Client: The target is a phosphopantetheine-binding protein from Ruegeria: MEKRPTLETIRKDVLSFLDDVPDDHENLLDYGLNSIEFMTLVARWEAKGIRADFNSLARNPTMGAILSVLGDQLAAAGDLIDG

The starting binder is an antibody Fv: VH: EVQLQESGPSLVKPSQTLSLTCSVTGDSVRRKAWSWIRKFPGNKLEYMGYIKSRGPELYHPSLKSRISITRDTSKNQYYLQLNSVTTEDTATYYCASMSLSVWGAGTTVTVSS VL: DIVLTQSPATLSVTPGDSVSLSCRASQSVVMMLHWYQQKSHESPRLLIKYADQLESGIPSRFSGSGSGTDFTLSINSVETEDFGMYFCQQTLSLPFTFGGGTKLEIK

The predicted pose of the binder on its target:
Amino acid sequence: MEKRPTLETIRKDVLSFLDDVPDDHENLLDYGLNSIEFMTLVARWEAKGIRADFNSLARNPTMGAILSVLGDQLAAAGDLIDG
Amino acid sequence: EVQLQESGPSLVKPSQTLSLTCSVTGDSVRRKAWSWIRKFPGNKLEYMGYIKSRGPELYHPSLKSRISITRDTSKNQYYLQLNSVTTEDTATYYCASMSLSVWGAGTTVTVSS
Amino acid sequence: DIVLTQSPATLSVTPGDSVSLSCRASQSVVMMLHWYQQKSHESPRLLIKYADQLESGIPSRFSGSGSGTDFTLSINSVETEDFGMYFCQQTLSLPFTFGGGTKLEIK
Repeated sequence: MEKRPTLETIRKDVLSFLDDVPDDHENLLDYGLNSIEFMTLVARWEAKGIRADFNSLARNPTMGAILSVLGDQLAAAGDLIDG
Repeated sequence: EVQLQESGPSLVKPSQTLSLTCSVTGDSVRRKAWSWIRKFPGNKLEYMGYIKSRGPELYHPSLKSRISITRDTSKNQYYLQLNSVTTEDTATYYCASMSLSVWGAGTTVTVSS
Repeated sequence: DIVLTQSPATLSVTPGDSVSLSCRASQSVVMMLHWYQQKSHESPRLLIKYADQLESGIPSRFSGSGSGTDFTLSINSVETEDFGMYFCQQTLSLPFTFGGGTKLEIK
């Protein structure tokens, strides 16, 4: 897949490990996203060209924090290659 | 406010099965992931495992052959079963949220003849 | 298994003292290291998550530092309510392991 990820794609990726939708401020670990699954997500995003720093994301494992960090990165890249 | 409370026997005979219940109020057993931890005499803590709705339960490798964590979402409860207990399973047992931010009060189980 | 070694095993202090408790991991846990307090007749209480993040509702006199293999819990100006057991825990790999604990007691 050569399509670049969007914030909606990132949200769906996280939700794919969960049976329910947490509020954006809730701890994803309490919804069952363990460190192995989280590293899998980071690896998936890195394969799509996102610099997803596991340490930075793991320190505040909420949907809101993930979307904020990765959204800033996607905007800063300025390289939303023709999608 | 989330509250967790363990219940079950305080005395179990060797070779029997230890069965404990965690009752959860103020949160959902179905929606979230939940843990069992125990504390041995001498202040040694052991993370026993957790249950969540998606994916397999996850157990401490040394317990994998005799532990089972299950749930009943209609009662908003989850359970610990530990088979073939010995005196070395004497401990205080805690239920907790998966992040360990919320803990039950704990229940002391003695395994003795 | 990742072994967490806490030192000292017992720390005797007077209220008002500032103290540091050590947790050393047998291999890097990055920052997947958490600190808990357990007072007599109470359940463990999460103090610090991910090495240095203060849990909501925990007094600011508690702080954490470190990464990799060496971690420190600091208490600035110990209060009488702080006496009890302190445990570190790693959540990088199974089994998730706890340290053996440090007992903080009144001198």

What does the site look like?

Consultant: The heavy-chain loops face an acidic stretch of the target, including D19, D20, E26 and D30, along with L29 and Y31. The light-chain loops reach S35 and a helical patch around F54, A58 and R59. Numbering is sequential along each chain, and residues without a chain label belong to the target. All structures and binding effects here are computed, and none is measured.

Client: What does heavy-chain K32->H, in CDR-H1, do?

Consultant: It is predicted to impair binding severely. The lysine forms a salt bridge with E26 and rests against D30 and Y31, whereas histidine yields no reliable model of the complex. A shorter, mostly neutral side chain probably cannot serve this acidic spot.

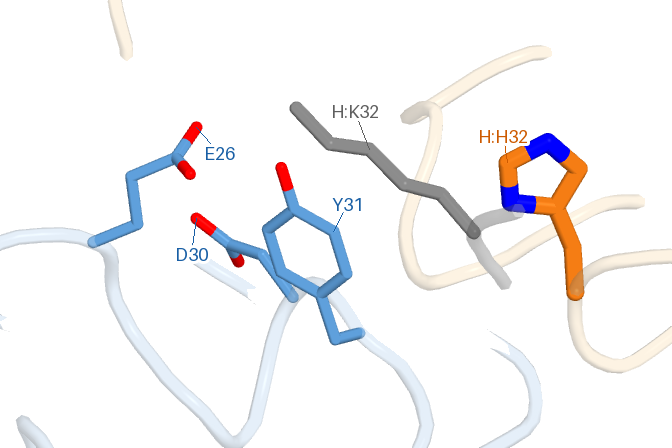
Heavy-chain K32->H beside E26, D30 and Y31, with the old side chain gray, the new one orange and target residues blue. Only one of the repeated predictions is pictured each time, with dashes for its possible hydrogen bonds; only those that persist from model to model count as bonds in the text.

Client: And heavy-chain M98->W, in CDR-H3?

Consultant: The predicted effect is strongly negative. Methionine lies against L29 and N34, and with tryptophan the binder has no dependable placement. The rigid double ring may not fit where a slim, flexible chain does.

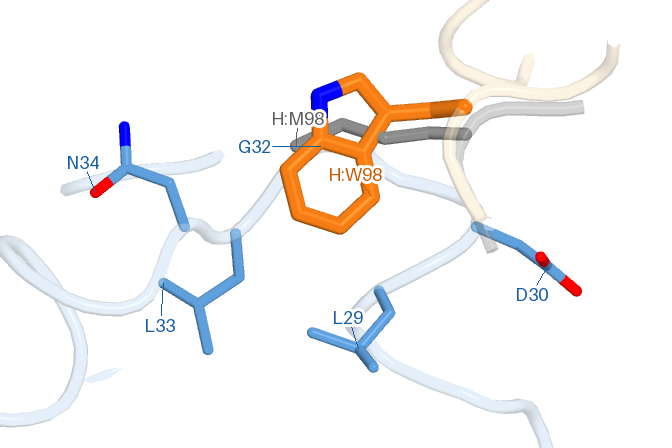
Heavy-chain M98->W near target L29, D30 and N34.

Client: How does heavy-chain R31->G, in CDR-H1, fare?

Consultant: Predicted binding is about unchanged, so the parent sequence stays. Arginine makes a salt bridge with D20 and a hydrogen bond to Y31, while glycine only grazes them. Those bonds apparently add little overall.

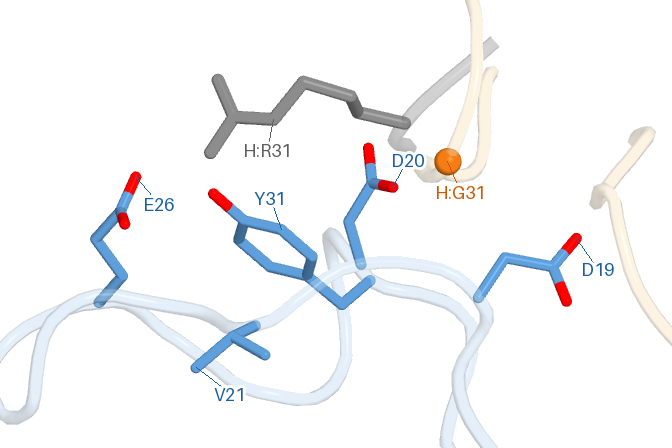
Heavy-chain R31->G near target D20 and Y31.

Client: What about heavy-chain R31->K with K52->R, in CDR-H2?

Consultant: The pair is predicted to improve binding, and this design becomes the parent sequence. The new lysine still touches D20 but loses the salt bridge and the bond to Y31. The new arginine keeps its predecessor's contacts, with the G32 backbone and E37. Heavy-chain S53 and S99 also lose some packing. These contacts don't explain the gain, and neither swap can be credited alone.

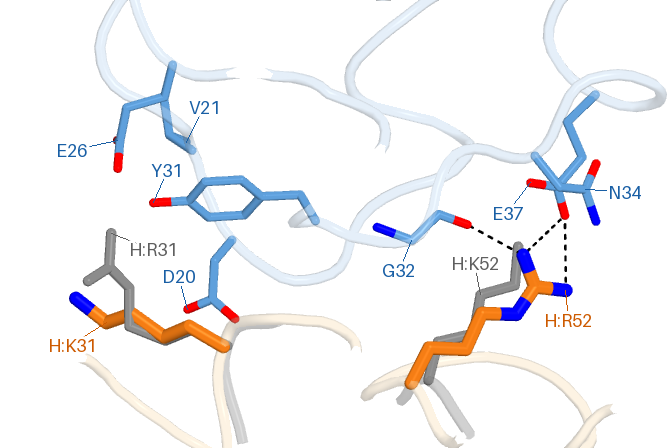
Heavy-chain R31->K and K52->R with target D20, Y31, G32 and E37.

Client: What comes of heavy-chain S99->R, in CDR-H3?

Consultant: The predicted effect is neutral, and the swap is left out. Serine hydrogen-bonds to D30 through both backbone and side chain. Arginine substitutes a salt bridge and lies along N27 and L29, while the light chain gains contacts at S35 and M39 and loses some at R59 and P61. The exchanges seem to cancel.

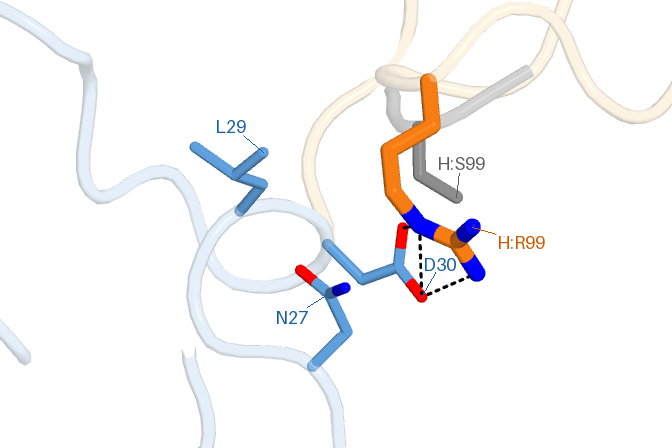
Heavy-chain S99->R beside target N27, L29 and D30.

Client: And heavy-chain Y50->H, in CDR-H2?

Consultant: That is expected to hurt binding. Tyrosine hydrogen-bonds to N34, whereas histidine makes no consistent contact with the target. The smaller ring may lack the reach, or support the neighboring loops less well.

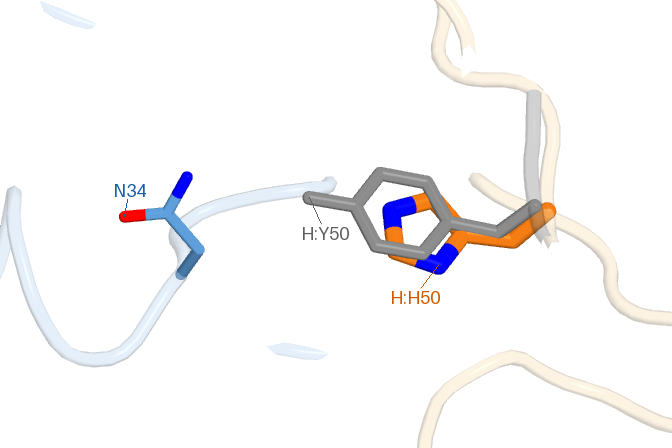
Heavy-chain Y50->H near target N34.

Client: What happens with light-chain M31->Y, in CDR-L1?

Consultant: Predicted binding hardly moves, and the methionine stays. It lies against N55 and A58. Tyrosine touches N55 and R59 instead, while light-chain M32 loses contact with F54. The ring seems to redistribute packing without adding to it.

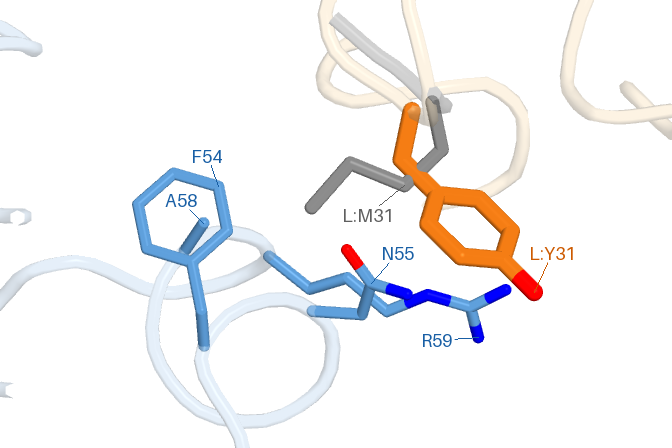
Light-chain M31->Y with target F54, N55, A58 and R59.

Client: How about heavy-chain M98->I?

Consultant: This design is predicted to impair binding. Isoleucine touches D30 in place of L29 and N34, and heavy-chain S99 loses its backbone bond to D30. New light-chain contacts with S35, M39 and F54 don't compensate. Since tryptophan also fares poorly, methionine's unbranched shape probably matters beyond its hydrophobicity.

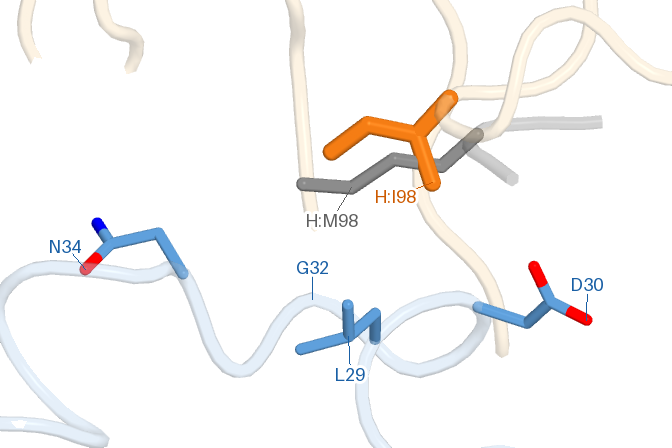
Heavy-chain M98->I near target L29, D30 and N34.

Client: And heavy-chain R52->G together with M98->S?

Consultant: The predicted effect is negative. Glycine gives up the arginine's hold on G32 and E37, and serine trades methionine's packing for a hydrogen bond to the L29 backbone. The binder shifts, and heavy-chain K32 loses its salt bridge with E26. Removing two long side chains may unseat the loops, but their shares can't be separated.

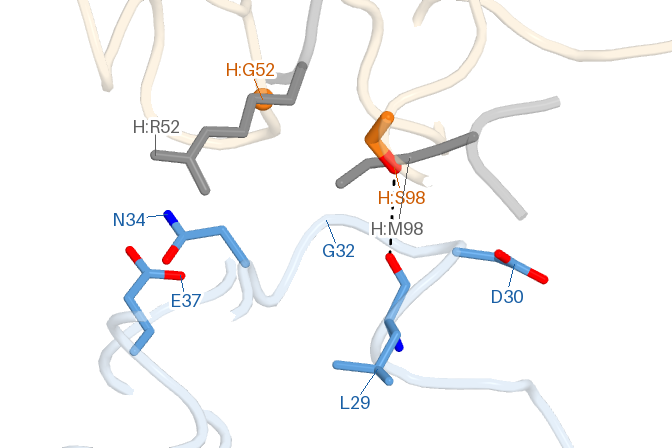
Heavy-chain R52->G and M98->S with target L29, G32, N34 and E37.

Client: What does heavy-chain K32->V do?

Consultant: It is expected to hurt binding badly, and no trustworthy complex emerges. Valine is hydrophobic, like the lysine stem that meets D30 and Y31, but has nothing to offer E26. Together with histidine, this suggests a need for length and positive charge.

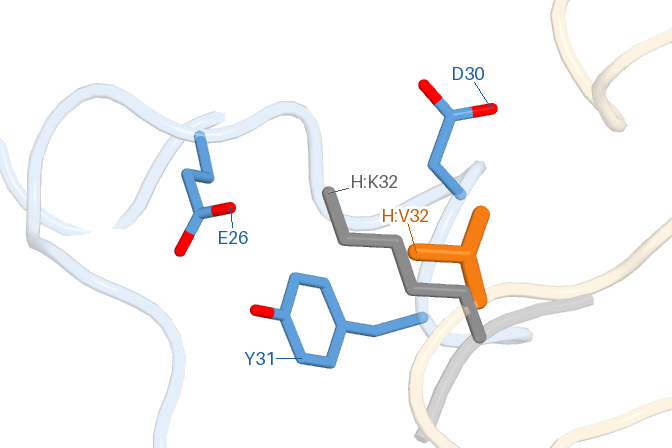
Heavy-chain K32->V laid onto the parent sequence's pose, near target E26, D30 and Y31.

Client: What about heavy-chain R30->P, in CDR-H1, with heavy-chain Y50->F?

Consultant: Together they are predicted to impair binding. Proline gives up the salt bridge with D20, and phenylalanine lacks the hydroxyl that bonds to N34. Light-chain T91 gains a backbone bond to S35, evidently too little in return. Either swap could be responsible, and proline may also constrain its loop.

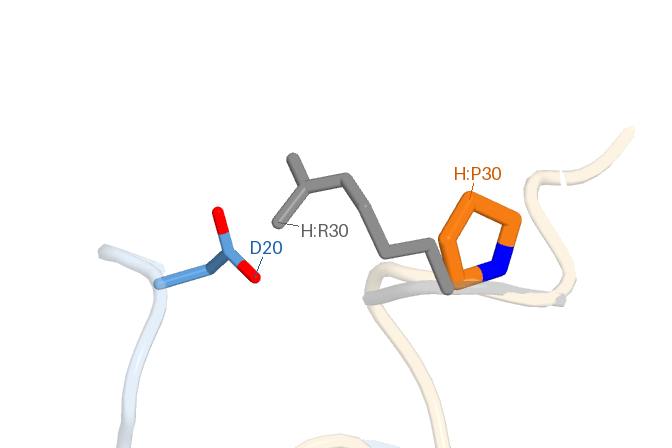
Heavy-chain R30->P near target D20.

Client: And light-chain Y50->R, in CDR-L2, with L92->F, in CDR-L3?

Consultant: No real change in binding is predicted, so neither is kept. Tyrosine rests on A58, R59 and P61; arginine keeps the latter two and bonds to the R59 backbone. Phenylalanine retains leucine's backbone bond to S35 and adds packing against M39 and F54. Meanwhile heavy-chain Y50 loses its bond to N34 and light-chain Q53 its packing on R59, perhaps offsetting the gains.

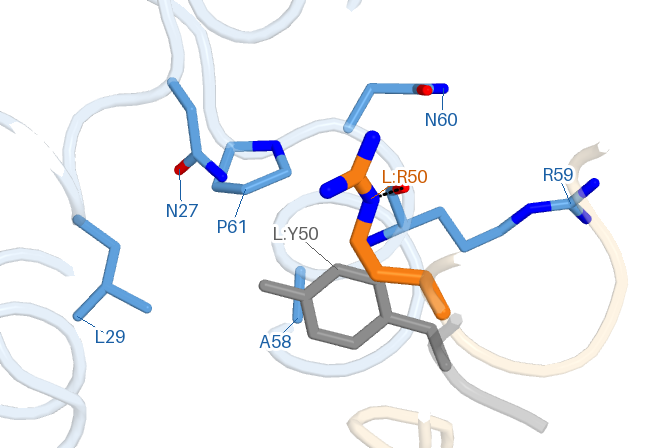
Light-chain Y50->R near target A58, R59 and P61.

Client: How does heavy-chain A33->V, in CDR-H1, fare?

Consultant: It is expected to help binding, and joins the parent sequence. Valine keeps alanine's backbone-to-backbone bond with D30 and adds packing against D30 and Y31, plausibly filling spare room. Heavy-chain R52 also exchanges E37 for a salt bridge with D19 and a bond to the F17 backbone. The bonds from heavy-chain Y50 to N34 and light-chain Q53 to R59 disappear, so neither looks essential.

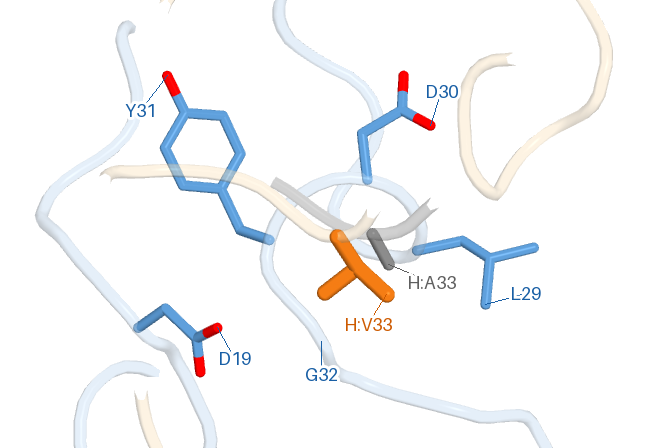
Heavy-chain A33->V with target D19, D30 and Y31.

Client: What comes of heavy-chain S53->V, in CDR-H2, plus heavy-chain S99->T?

Consultant: The predicted effect is heavily negative. In the parent sequence, the first serine touches D19 and bonds to it through its backbone, while the second bonds to D30. With both replaced, the binder has no convincing position. Both new side chains branch close to the backbone, but this design can't show which matters.

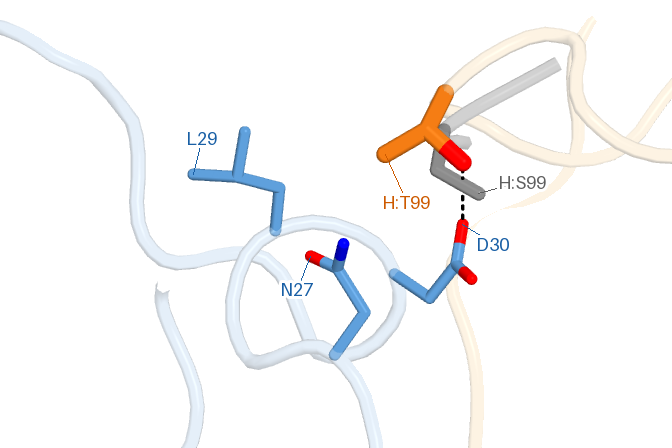
Heavy-chain S99->T near target N27, L29 and D30.

Client: And heavy-chain S99->T alone?

Consultant: By itself it is predicted to impair binding sharply, again leaving no reliable complex. It could therefore account for the pair's result, and the valine's effect remains unknown. Threonine keeps a hydroxyl, yet the much longer arginine is tolerated in an earlier parent sequence. I infer that branching next to the backbone disturbs the fit against D30.

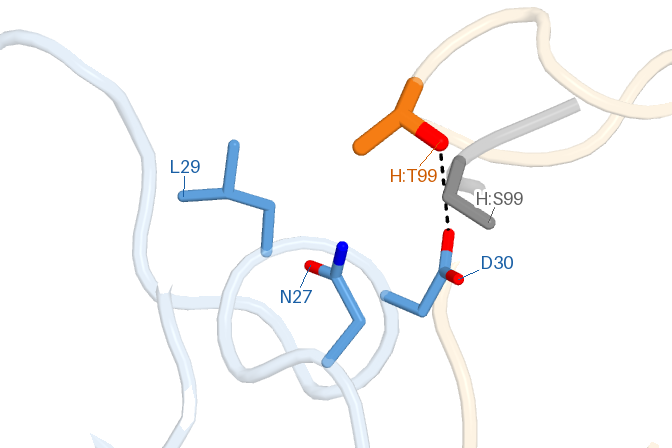
Heavy-chain S99->T as a single swap, beside target N27, L29 and D30.

Client: What about light-chain Y50->S?

Consultant: This swap is predicted to improve binding and enters the parent sequence. Tyrosine at this stage bonds to N27 and rests on R59 and P61. Serine keeps only R59 among these and adds a hydrogen bond to the A58 backbone. A small polar group may sit more comfortably against this helix than tyrosine or arginine does.

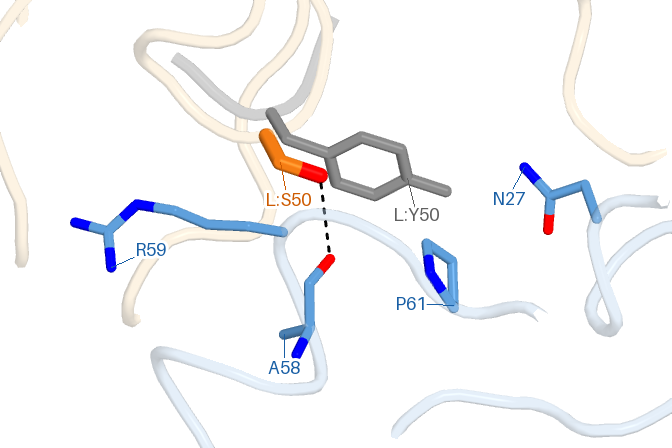
Light-chain Y50->S with target N27, A58, R59 and P61.

Client: And light-chain L92->F alone?

Consultant: The predicted effect is neutral, so leucine stays. Here it only brushes S35, I36 and M39. Phenylalanine packs against M39 and makes a backbone bond to S35, but light-chain T91 loses its own bond to that residue. Heavy-chain S99 picks up contact with L29, yet the extra packing brings no evident gain.

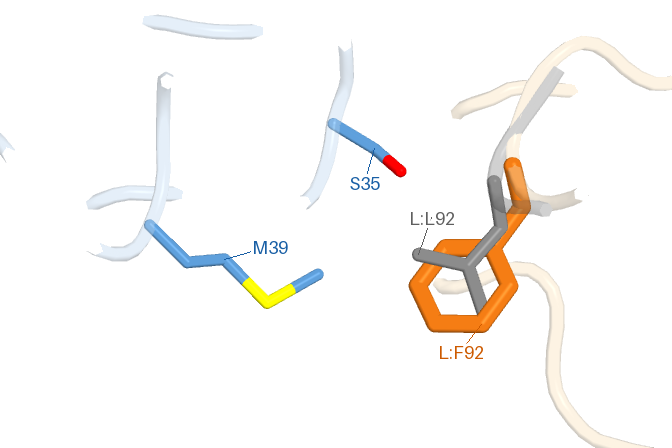
Light-chain L92->F beside target S35 and M39.

Client: Which design comes out best overall?

Consultant: The one carrying heavy-chain R31->K, A33->V and K52->R with light-chain Y50->S. It is predicted to bind far better than the start, with a confidently modelled interface.

Its sequence is: VH: EVQLQESGPSLVKPSQTLSLTCSVTGDSVRKKVWSWIRKFPGNKLEYMGYIRSRGPELYHPSLKSRISITRDTSKNQYYLQLNSVTTEDTATYYCASMSLSVWGAGTTVTVSS VL: DIVLTQSPATLSVTPGDSVSLSCRASQSVVMMLHWYQQKSHESPRLLIKSADQLESGIPSRFSGSGSGTDFTLSINSVETEDFGMYFCQQTLSLPFTFGGGTKLEIK

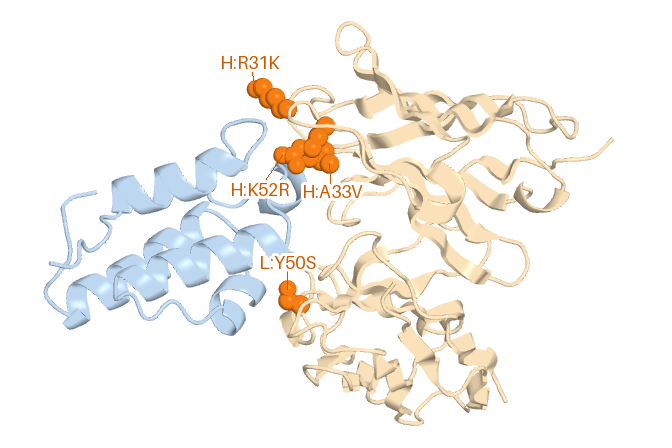
The whole final complex, with the target pale blue, the binder pale orange and side chains that differ from the start as orange spheres.

Client: So what does this target want from a binder?

Consultant: The predictions favor a positively charged heavy-chain surface fitted closely around D30. Heavy-chain K32 supplies length and charge toward E26, V33 adds compact hydrophobic packing on D30 and Y31, M98 lays a flexible chain against L29, and S99 hydrogen-bonds to D30. Heavy-chain R30 and R52 pair with D20 and D19, though their individual worth is untested, while heavy-chain position 31 seems forgiving. Tyrosine remains preferred at heavy-chain position 50, for reasons its contacts leave unclear.

On the light chain, the predictions favor small, polar S50 by the A58 backbone, with D52 pairing with R59 and V30 and M32 covering F54. Aromatic rings at light-chain positions 31 and 92 offer no predicted advantage. The swaps to avoid are those that shorten and neutralize heavy-chain K32, put bulk or branching at heavy-chain M98, or branch heavy-chain S99 next to the backbone, even with a change as mild-looking as threonine.